# Mutating a nanobody against a bacterial VRR-NUC domain protein

The target is a bacterial protein containing a VRR-NUC domain, a fold associated with nucleases. The site spans the end of a charged helix, the loop after it, and a second helical stretch near the C-terminus.

Target sequence: MSSTPEGKVKKDIKKLLDEAGFWRAGAKQPDIPVAGSYYMPVQNGMGVIGIPDFVGVAWGGRRFDIEAKAPGEAPTPNQLKRHEEIVAAGGIVLVVDDVSKLAEFFNDHPPNEPWEPPCR

Starting nanobody (VHH): QVQLQESGGGLVQAGGSLRLSCAASGRTGGITVMAWFRQTPGKEREFVAAISKILGNVLYADSVKGRLTISRGNAKNTVSLQMNVLKPDDTAVYYCAARRVDDDDYYDYWGQGTQVTVSS

A model of the two together, with the target as the first chain:
């Protein structure tokens, strides 16, 4: 997970989600309320092409997805197609090549508070 | 393991203020969330407030919004609960709680509790 530049970004995102109080899906529900939940879809080539690296729920029940990229890299055409589908359905997609920008985003939009992203 | 020590409890008149503090010691690396719960005799433990360690995002139970404030304390691995405009209904044993994350494993820890008594 962390042997490539993109893998390092992905590991940093997971660490930030955990530090912000998110809970990985499938774990026993905690006694302490959390900011939201997430899971990491399996990346073994057998799933839907272009699926984001993180899928979860926060902001009062809103689906979000996070695509990790190596610094300065953009999503592939297949990833962009999936992002468009997610946004059209009302979900949130975040493309993250620098975990500090994700941390700023959470500061601006605390995950445990309802939030209405701008209309598409 | 993680040990949690609460302090600052006591007797206070209705309308008064009280500040609780909690310090974590032991294996504190990986603590991501600290929280306060409370319990009255014959009732289940009730969530009061939580704060994430790194981002400082907070969550409050509806019953305490606007009167109680959780914040990170002055010392490392400490949290405070500022309690204002106290009511007899706030009388309870207040427990500090912490979540520690070790890779994909989540551990919750509890203090022994501190009594808060609000007299009319």
């Amino acid at each position: 997970m962390s042997s490539t530049p993109e893998g390092k970004v992905k590991k940093d995102i997971k660490k930030l989600l955990d530090e912000a109080g998110f809970w990985r899906a499938g774990a026993k529900q905690p006694d302490i309320p959390v900011a939201g939940s997430y899971y990491m879809p399996v990346q073994n080539g057998m799933g839907v092409i272009g699926i984001p690296d993180f899928v979860g729920v926060a902001w009062g029940g809103r689906r979000f997805d996070i695509e990790a990229k190596a610094p300065g890299e953009a999503p592939t055409p297949n990833q962009l197609k999936r992002h468009e589908e997610i946004v059209a359905a009302g979900g949130i997609v975040l493309v993250v090549d620098d975990v500090s920008k994700l941390a700023e985003f959470f500061n601006d939009h605390p995950p445990n508070e309802p939030w209405e992203p701008p209309c598409r | 393991q993680v040990q949690l020590q609460e302090s600052g409890g006591g007797l206070v008149q209705a309308g008064g203020s009280l500040r609780l503090s909690c310090a974590a010691s032991g294996r504190t690396g990986g603590i991501t969330v600290m929280a306060w719960f409370r319990q009255t005799p014959g009732k289940e433990r009730e969530f009061v407030a939580a704060i994430s360690k790194i981002l400082g995002n907070v969550l409050y139970a509806d019953s305490v919004k606007g009167r109680l404030t959780i914040s990170r304390g002055n010392a490392k691995n400490t949290v405070s609960l500022q309690m204002n405009v106290l009511k007899p209904d706030d009388t309870a044993v207040y427990y500090c709680a912490a979540r520690r994350v070790d890779d994909d494993d989540y551990y919750d820890y509890w203090g022994q509790g501190t009594q808060v008594t609000v007299s009319s």

All structures and outcomes here come from computational prediction and assessment of the interface, not from measurement. Numbering runs sequentially along each chain, without an antibody scheme. Residues belong to the binder unless identified as the target's. Each design is built on the running best, initially the starting nanobody, and compared with it.

## Design 1: T32V/L55N/Y107D

With T32V/L55N/Y107D, predicted binding is essentially unchanged. In CDR1, V32 keeps threonine's contact with target E19 but not with target D18. In CDR2, L55 lies against target A20 and F106, whereas the polar N55 only grazes target N107. In CDR3, D107 forms a salt bridge with target K28 where tyrosine had no stable partner. Gains and losses may cancel, and the starting nanobody remains the running best.

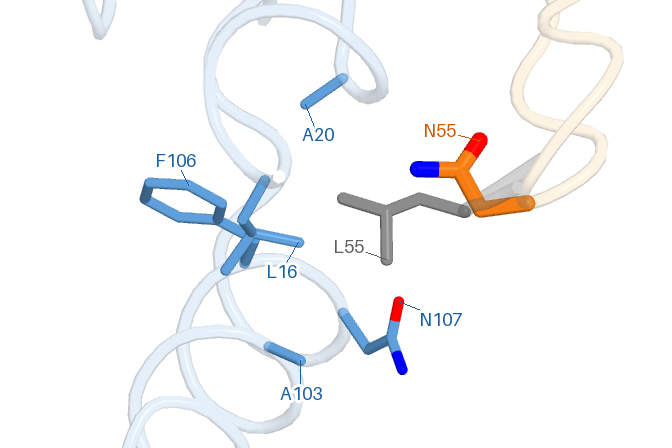
L55N beside target A20, F106 and N107, with the old side chain in gray, the new one in orange and target residues in blue. Only one of the repeated predictions is pictured each time, with dashes for its possible hydrogen bonds; the text counts only contacts that most of the models share.

## Design 2: T32I/D103S

T32I/D103S ranks far worse and yields no reliable binding pose. T32 normally rests against target D18 and E19, while D103 in CDR3 brushes target K14 and D18. Isoleucine may crowd the helix, or removing the charge may disturb CDR3.

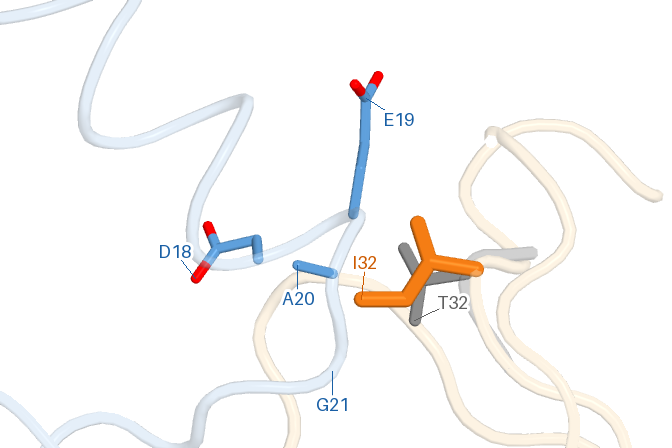
T32I overlaid on the earlier pose, near target D18 and E19.

## Design 3: L59T/Y106E

L59T/Y106E is predicted to diminish binding sharply, and the nanobody cannot be placed with confidence. L59 in CDR2 covers target P33. Y106 in CDR3 lies against target W23 and hydrogen-bonds to target D18 and the backbone of target R24. Threonine offers less nonpolar surface, while glutamate lacks the ring and could repel target D18.

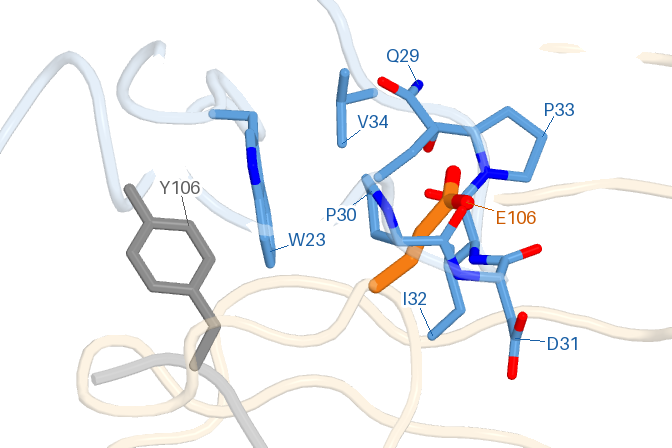
Y106E overlaid on the earlier pose, near target W23, P30 and D31.

## Design 4: R99E/Y106K

Predicted binding is greatly reduced by R99E/Y106K, with no dependable pose. The first mutation reverses the charge of a CDR3 residue that touches target P30. The second replaces the tyrosine with a flexible cation, which probably cannot reproduce both its ring packing and its hydrogen bonds.

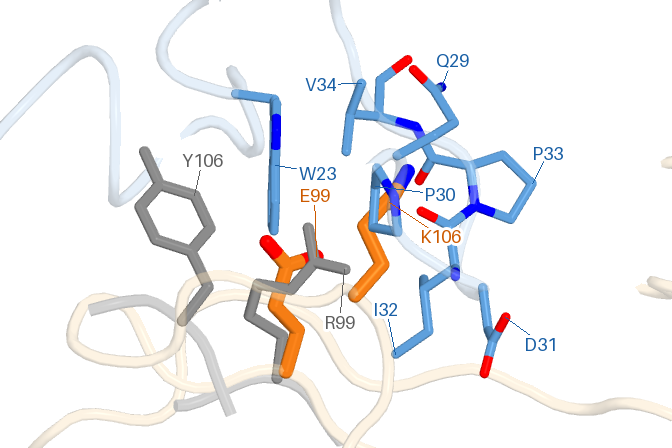
R99E/Y106K overlaid on the earlier pose, near target W23, P30 and D31.

## Design 5: V58I/L59R/V101L

V58I/L59R/V101L ranks much worse, and its placement is uncertain. V58 in CDR2 hydrogen-bonds to target N112 through its backbone, which isoleucine could in principle still do. Likelier causes are the charge introduced beside target P33 at position 59, or the extra bulk where V101 in CDR3 meets target D18.

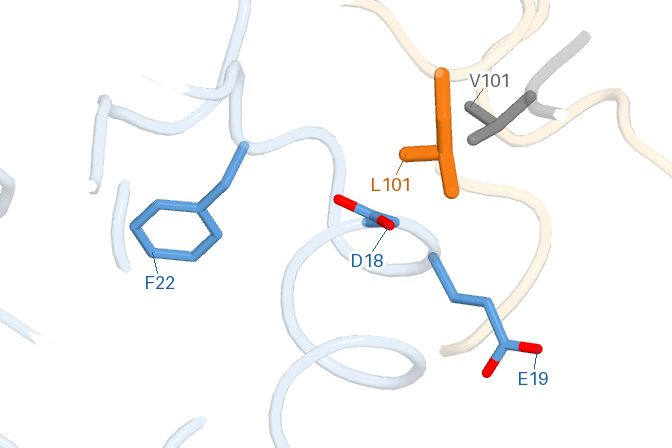
V101L overlaid on the earlier pose, near target D18, E19 and F22.

## Design 6: T32Y/S52K/R99K

T32Y/S52K/R99K ranks worse, without a trustworthy pose. Two small residues become large: T32, against target D18 and E19, and S52 in CDR2, against target A20. Crowding is plausible, although lysine may also substitute poorly for R99 beside target P30.

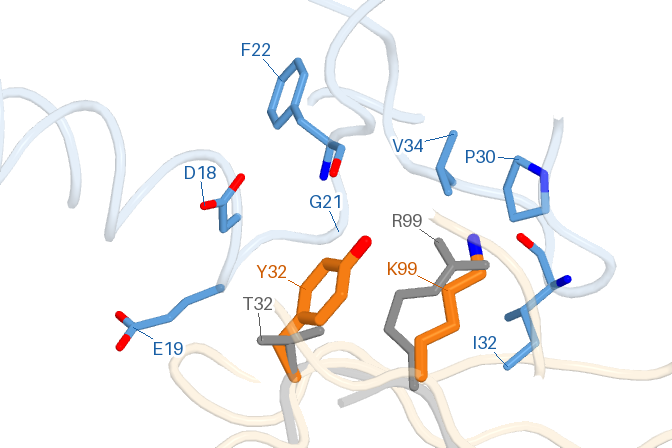
T32Y/R99K overlaid on the earlier pose, near target D18, E19, P30 and I32.

## Design 7: G29S/S52T

G29S/S52T is predicted to boost binding and becomes the running best. Position 29 in CDR1 has no persistent target contact before or after. T52 keeps serine's contact with target A20, while L59 loses its contact with target P33. The contacts do not explain the gain. Threonine's methyl group may fit more snugly, or serine may stiffen CDR1.

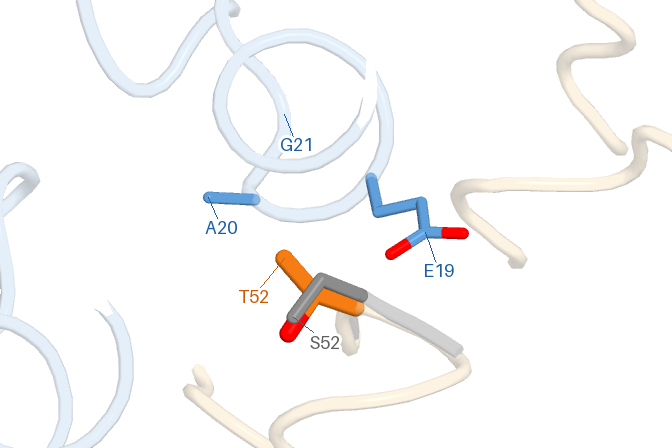
S52T beside target E19, A20 and G21.

## Design 8: L55A/Y106D

For L55A/Y106D, predicted binding is strongly reduced and no credible pose emerges. In the running best, L55 touches target L16, A20 and F106, a nonpolar patch that alanine is probably too short to cover. Aspartate removes the ring lying along target W23, R24 and A27, and could repel target D18.

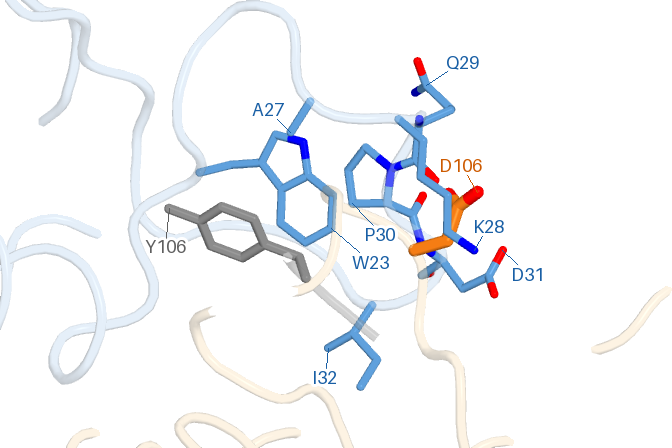
Y106D overlaid on the earlier pose, near target W23, A27 and D31.

## Design 9: L55Q/Y106M

L55Q/Y106M also ranks far worse. Q55 gives up leucine's packing and only skims target A103, F106 and N107. M106 still lies along target W23, R24 and A27, but loses the hydrogen bonds to target D18 and R24. Nearby, D104 loses its salt bridges with target K14 and R24. Despite new hydrogen bonds from R99 and D103, the result suggests that nonpolar bulk alone cannot replace the tyrosine, though L55Q may share the blame.

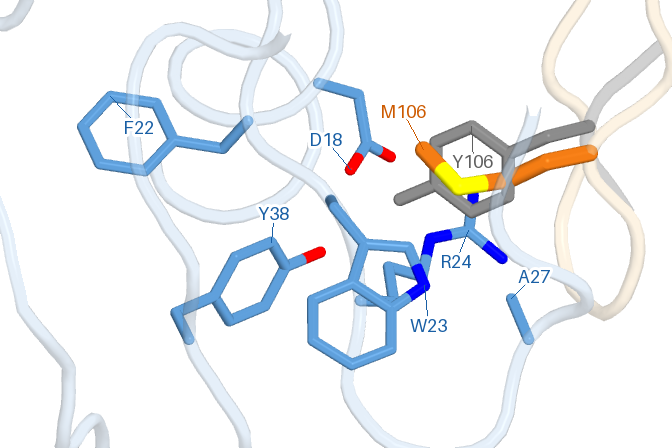
Y106M among target D18, W23, R24 and A27.

## Design 10: T52A/I54L

T52A/I54L is predicted to diminish binding greatly, leaving the pose unresolved. Alanine removes the hydroxyl and methyl groups beside target A20, and leucine changes the branching of the CDR2 residue touching target E19. Either could unseat the loop.

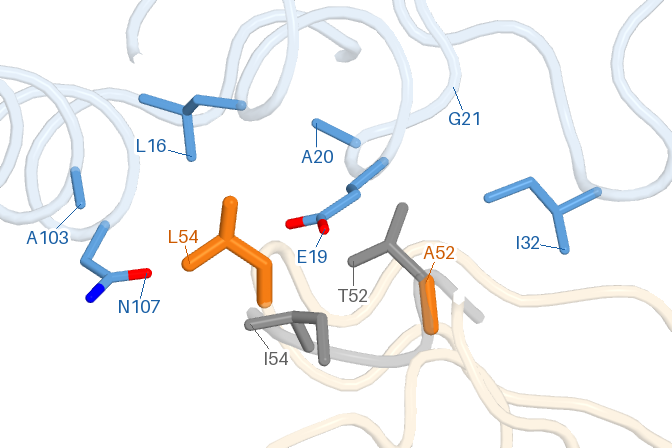
T52A/I54L near target L16, E19 and A20.

## Design 11: I54L/L55N/D102L

I54L/L55N/D102L ranks much worse and gives no convincing complex. It alters the CDR2 residues that meet target E19 and the nonpolar patch. It also replaces D102 in CDR3, which has no regular target partner but may influence the loop's shape or solvation.

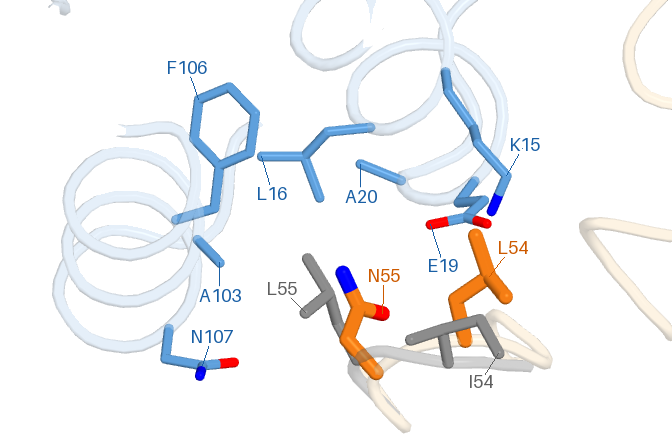
I54L/L55N overlaid on the earlier pose, near target L16, E19, A20 and F106.

## Design 12: T32V/I54L/L55N

Predicted binding is improved by T32V/I54L/L55N, which becomes the running best. V32, similar in shape to threonine, keeps the contacts with target D18 and E19. Where I54 touched only target E19, L54 also reaches target L16, A20 and F106, taking over the patch from position 55, while N55 settles against target N107. The backbones of K53 and L54 now hydrogen-bond to that of target E19, and K53 adds a salt bridge to its side chain. D104 loses its salt bridge with target R24.

This rearrangement of CDR2 plausibly drives the gain. Design 11 shares both CDR2 mutations, so the difference lies in having V32, keeping D102, or both.

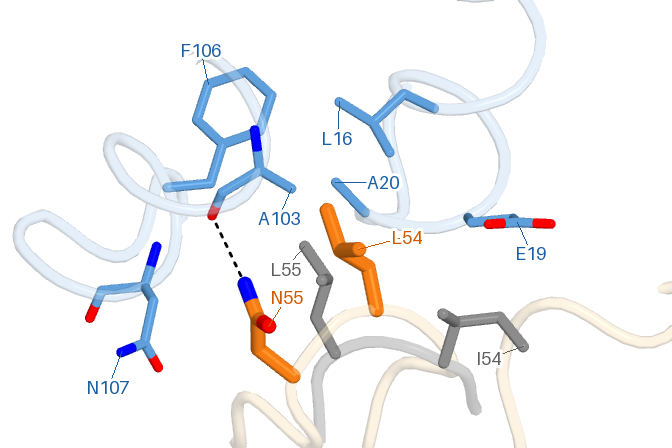
I54L/L55N against target L16, E19, A20, F106 and N107.

## Design 13: T52A/D102L

T52A/D102L ranks far worse, and the nanobody adopts a different pose. A52 leaves target A20 and barely reaches target I32. L102, unlike the unengaged aspartate, nestles among target G21, P30, I32 and V34. These new nonpolar contacts apparently do not compensate for losing the earlier arrangement.

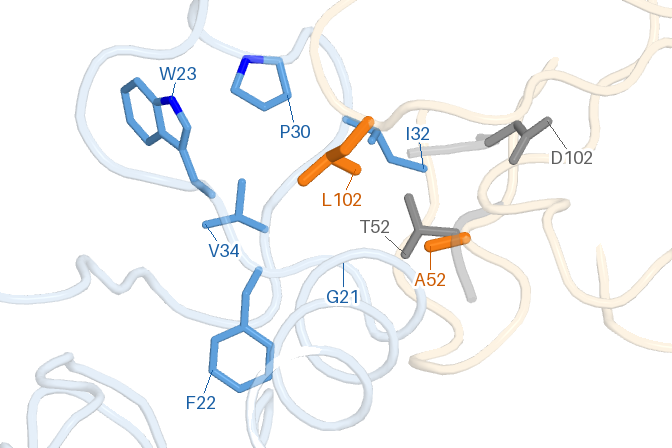
T52A/D102L near target G21, P30, I32 and V34, with the old binder overlaid on the new pose.

## Design 14: T52A/V101A/D102L

With T52A/V101A/D102L, predicted binding is again heavily reduced, now without a reliable pose. Side chains shrink against both target A20 and target D18, probably loosening the fit to the helix, while position 102 loses its charge.

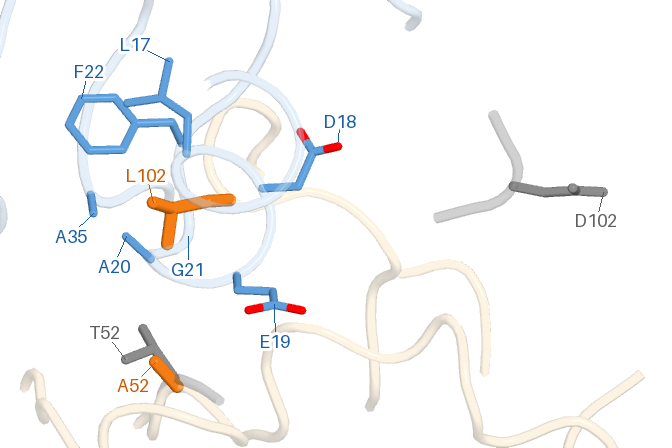
T52A/D102L overlaid on the earlier pose, near target D18, E19, A20 and G21.

## Design 15: V58I/D102L

V58I/D102L is predicted to diminish binding severely, and no pose is well supported. The contacts offer little explanation, since V58 meets target N112 through its backbone and D102 lacks a lasting partner. Every design carrying D102L fares badly, which hints at an indirect role for the aspartate, though the mutation never occurs alone.

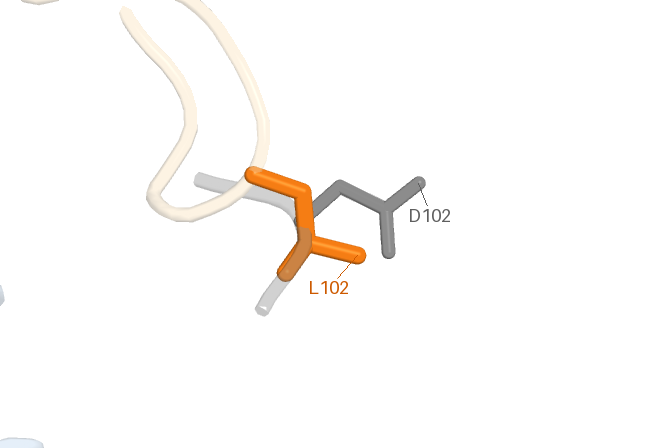
D102L overlaid on the earlier pose, with no target residue close enough to be drawn.

## Design 16: R99Q/D104T

R99Q/D104T ranks far worse. In the running best, R99 lies against target W23 and I32 and hydrogen-bonds to the latter's backbone; the shorter Q99 only brushes target P30 and I32. T104 loses the salt bridge with target K14 and the backbone hydrogen bond to target R24, making only faint contact with target R24 and A27. New contacts from A35, D102 and Y106 apparently cannot offset these losses.

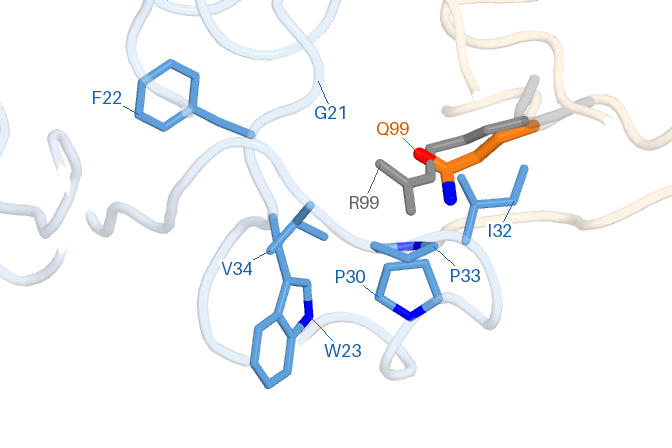
R99Q near target W23, P30 and I32.

## Design 17: V32R/V101R

Predicted binding is much reduced by V32R/V101R, and the placement is unreliable. Both valines touch target D18, and V32 also touches target E19. Arginine would complement those charges, but there may be too little room for it.

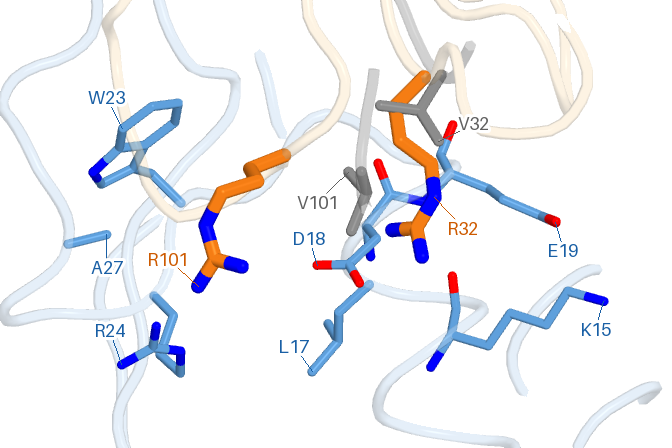
V32R/V101R overlaid on the earlier pose, near target D18, E19 and W23.

## The final design: G29S/T32V/S52T/I54L/L55N

Design 12, which carries forward the mutations of design 7, is the best overall. It ranks far better than the starting nanobody, although its predicted interface is only moderately confident.

Final sequence: QVQLQESGGGLVQAGGSLRLSCAASGRTSGIVVMAWFRQTPGKEREFVAAITKLNGNVLYADSVKGRLTISRGNAKNTVSLQMNVLKPDDTAVYYCAARRVDDDDYYDYWGQGTQVTVSS

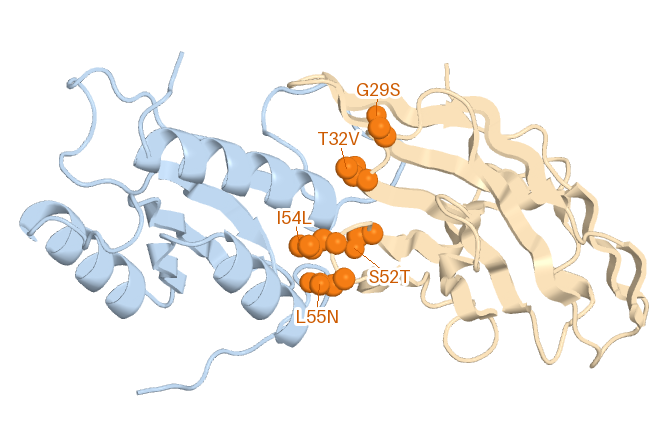
The final complex, with the target in pale blue, the binder in pale orange and the side chains changed by G29S/T32V/S52T/I54L/L55N as orange spheres.

## What this target wants from a binder

Because mutations always come in groups, preferences at single positions are inferences. Along the target's charged helix, the predictions favor compact side chains: V32 and V101 against target D18 and E19, and T52 against target A20. They favor a CDR2 leucine covering target L16, A20 and F106. When L54 fills that role, position 55 can be polar and K53 can pair with target E19.

In CDR3, the predictions favor Y106, with its ring against target W23 and its hydrogen bonds to target D18 and R24. They also favor the long R99, reaching the backbone of target I32, and the acidic D104 opposite target K14. Framework residues F37, F47 and W110, together with L59 and A97, supply largely nonpolar surface for target D31 to P33.

The predictions disfavor designs that replace Y106 or R99, put large residues at 32, 52 or 101, shrink T52 to alanine, or turn D102 into leucine. On this surface, close fit appears to matter more than added bulk or opposite charge alone.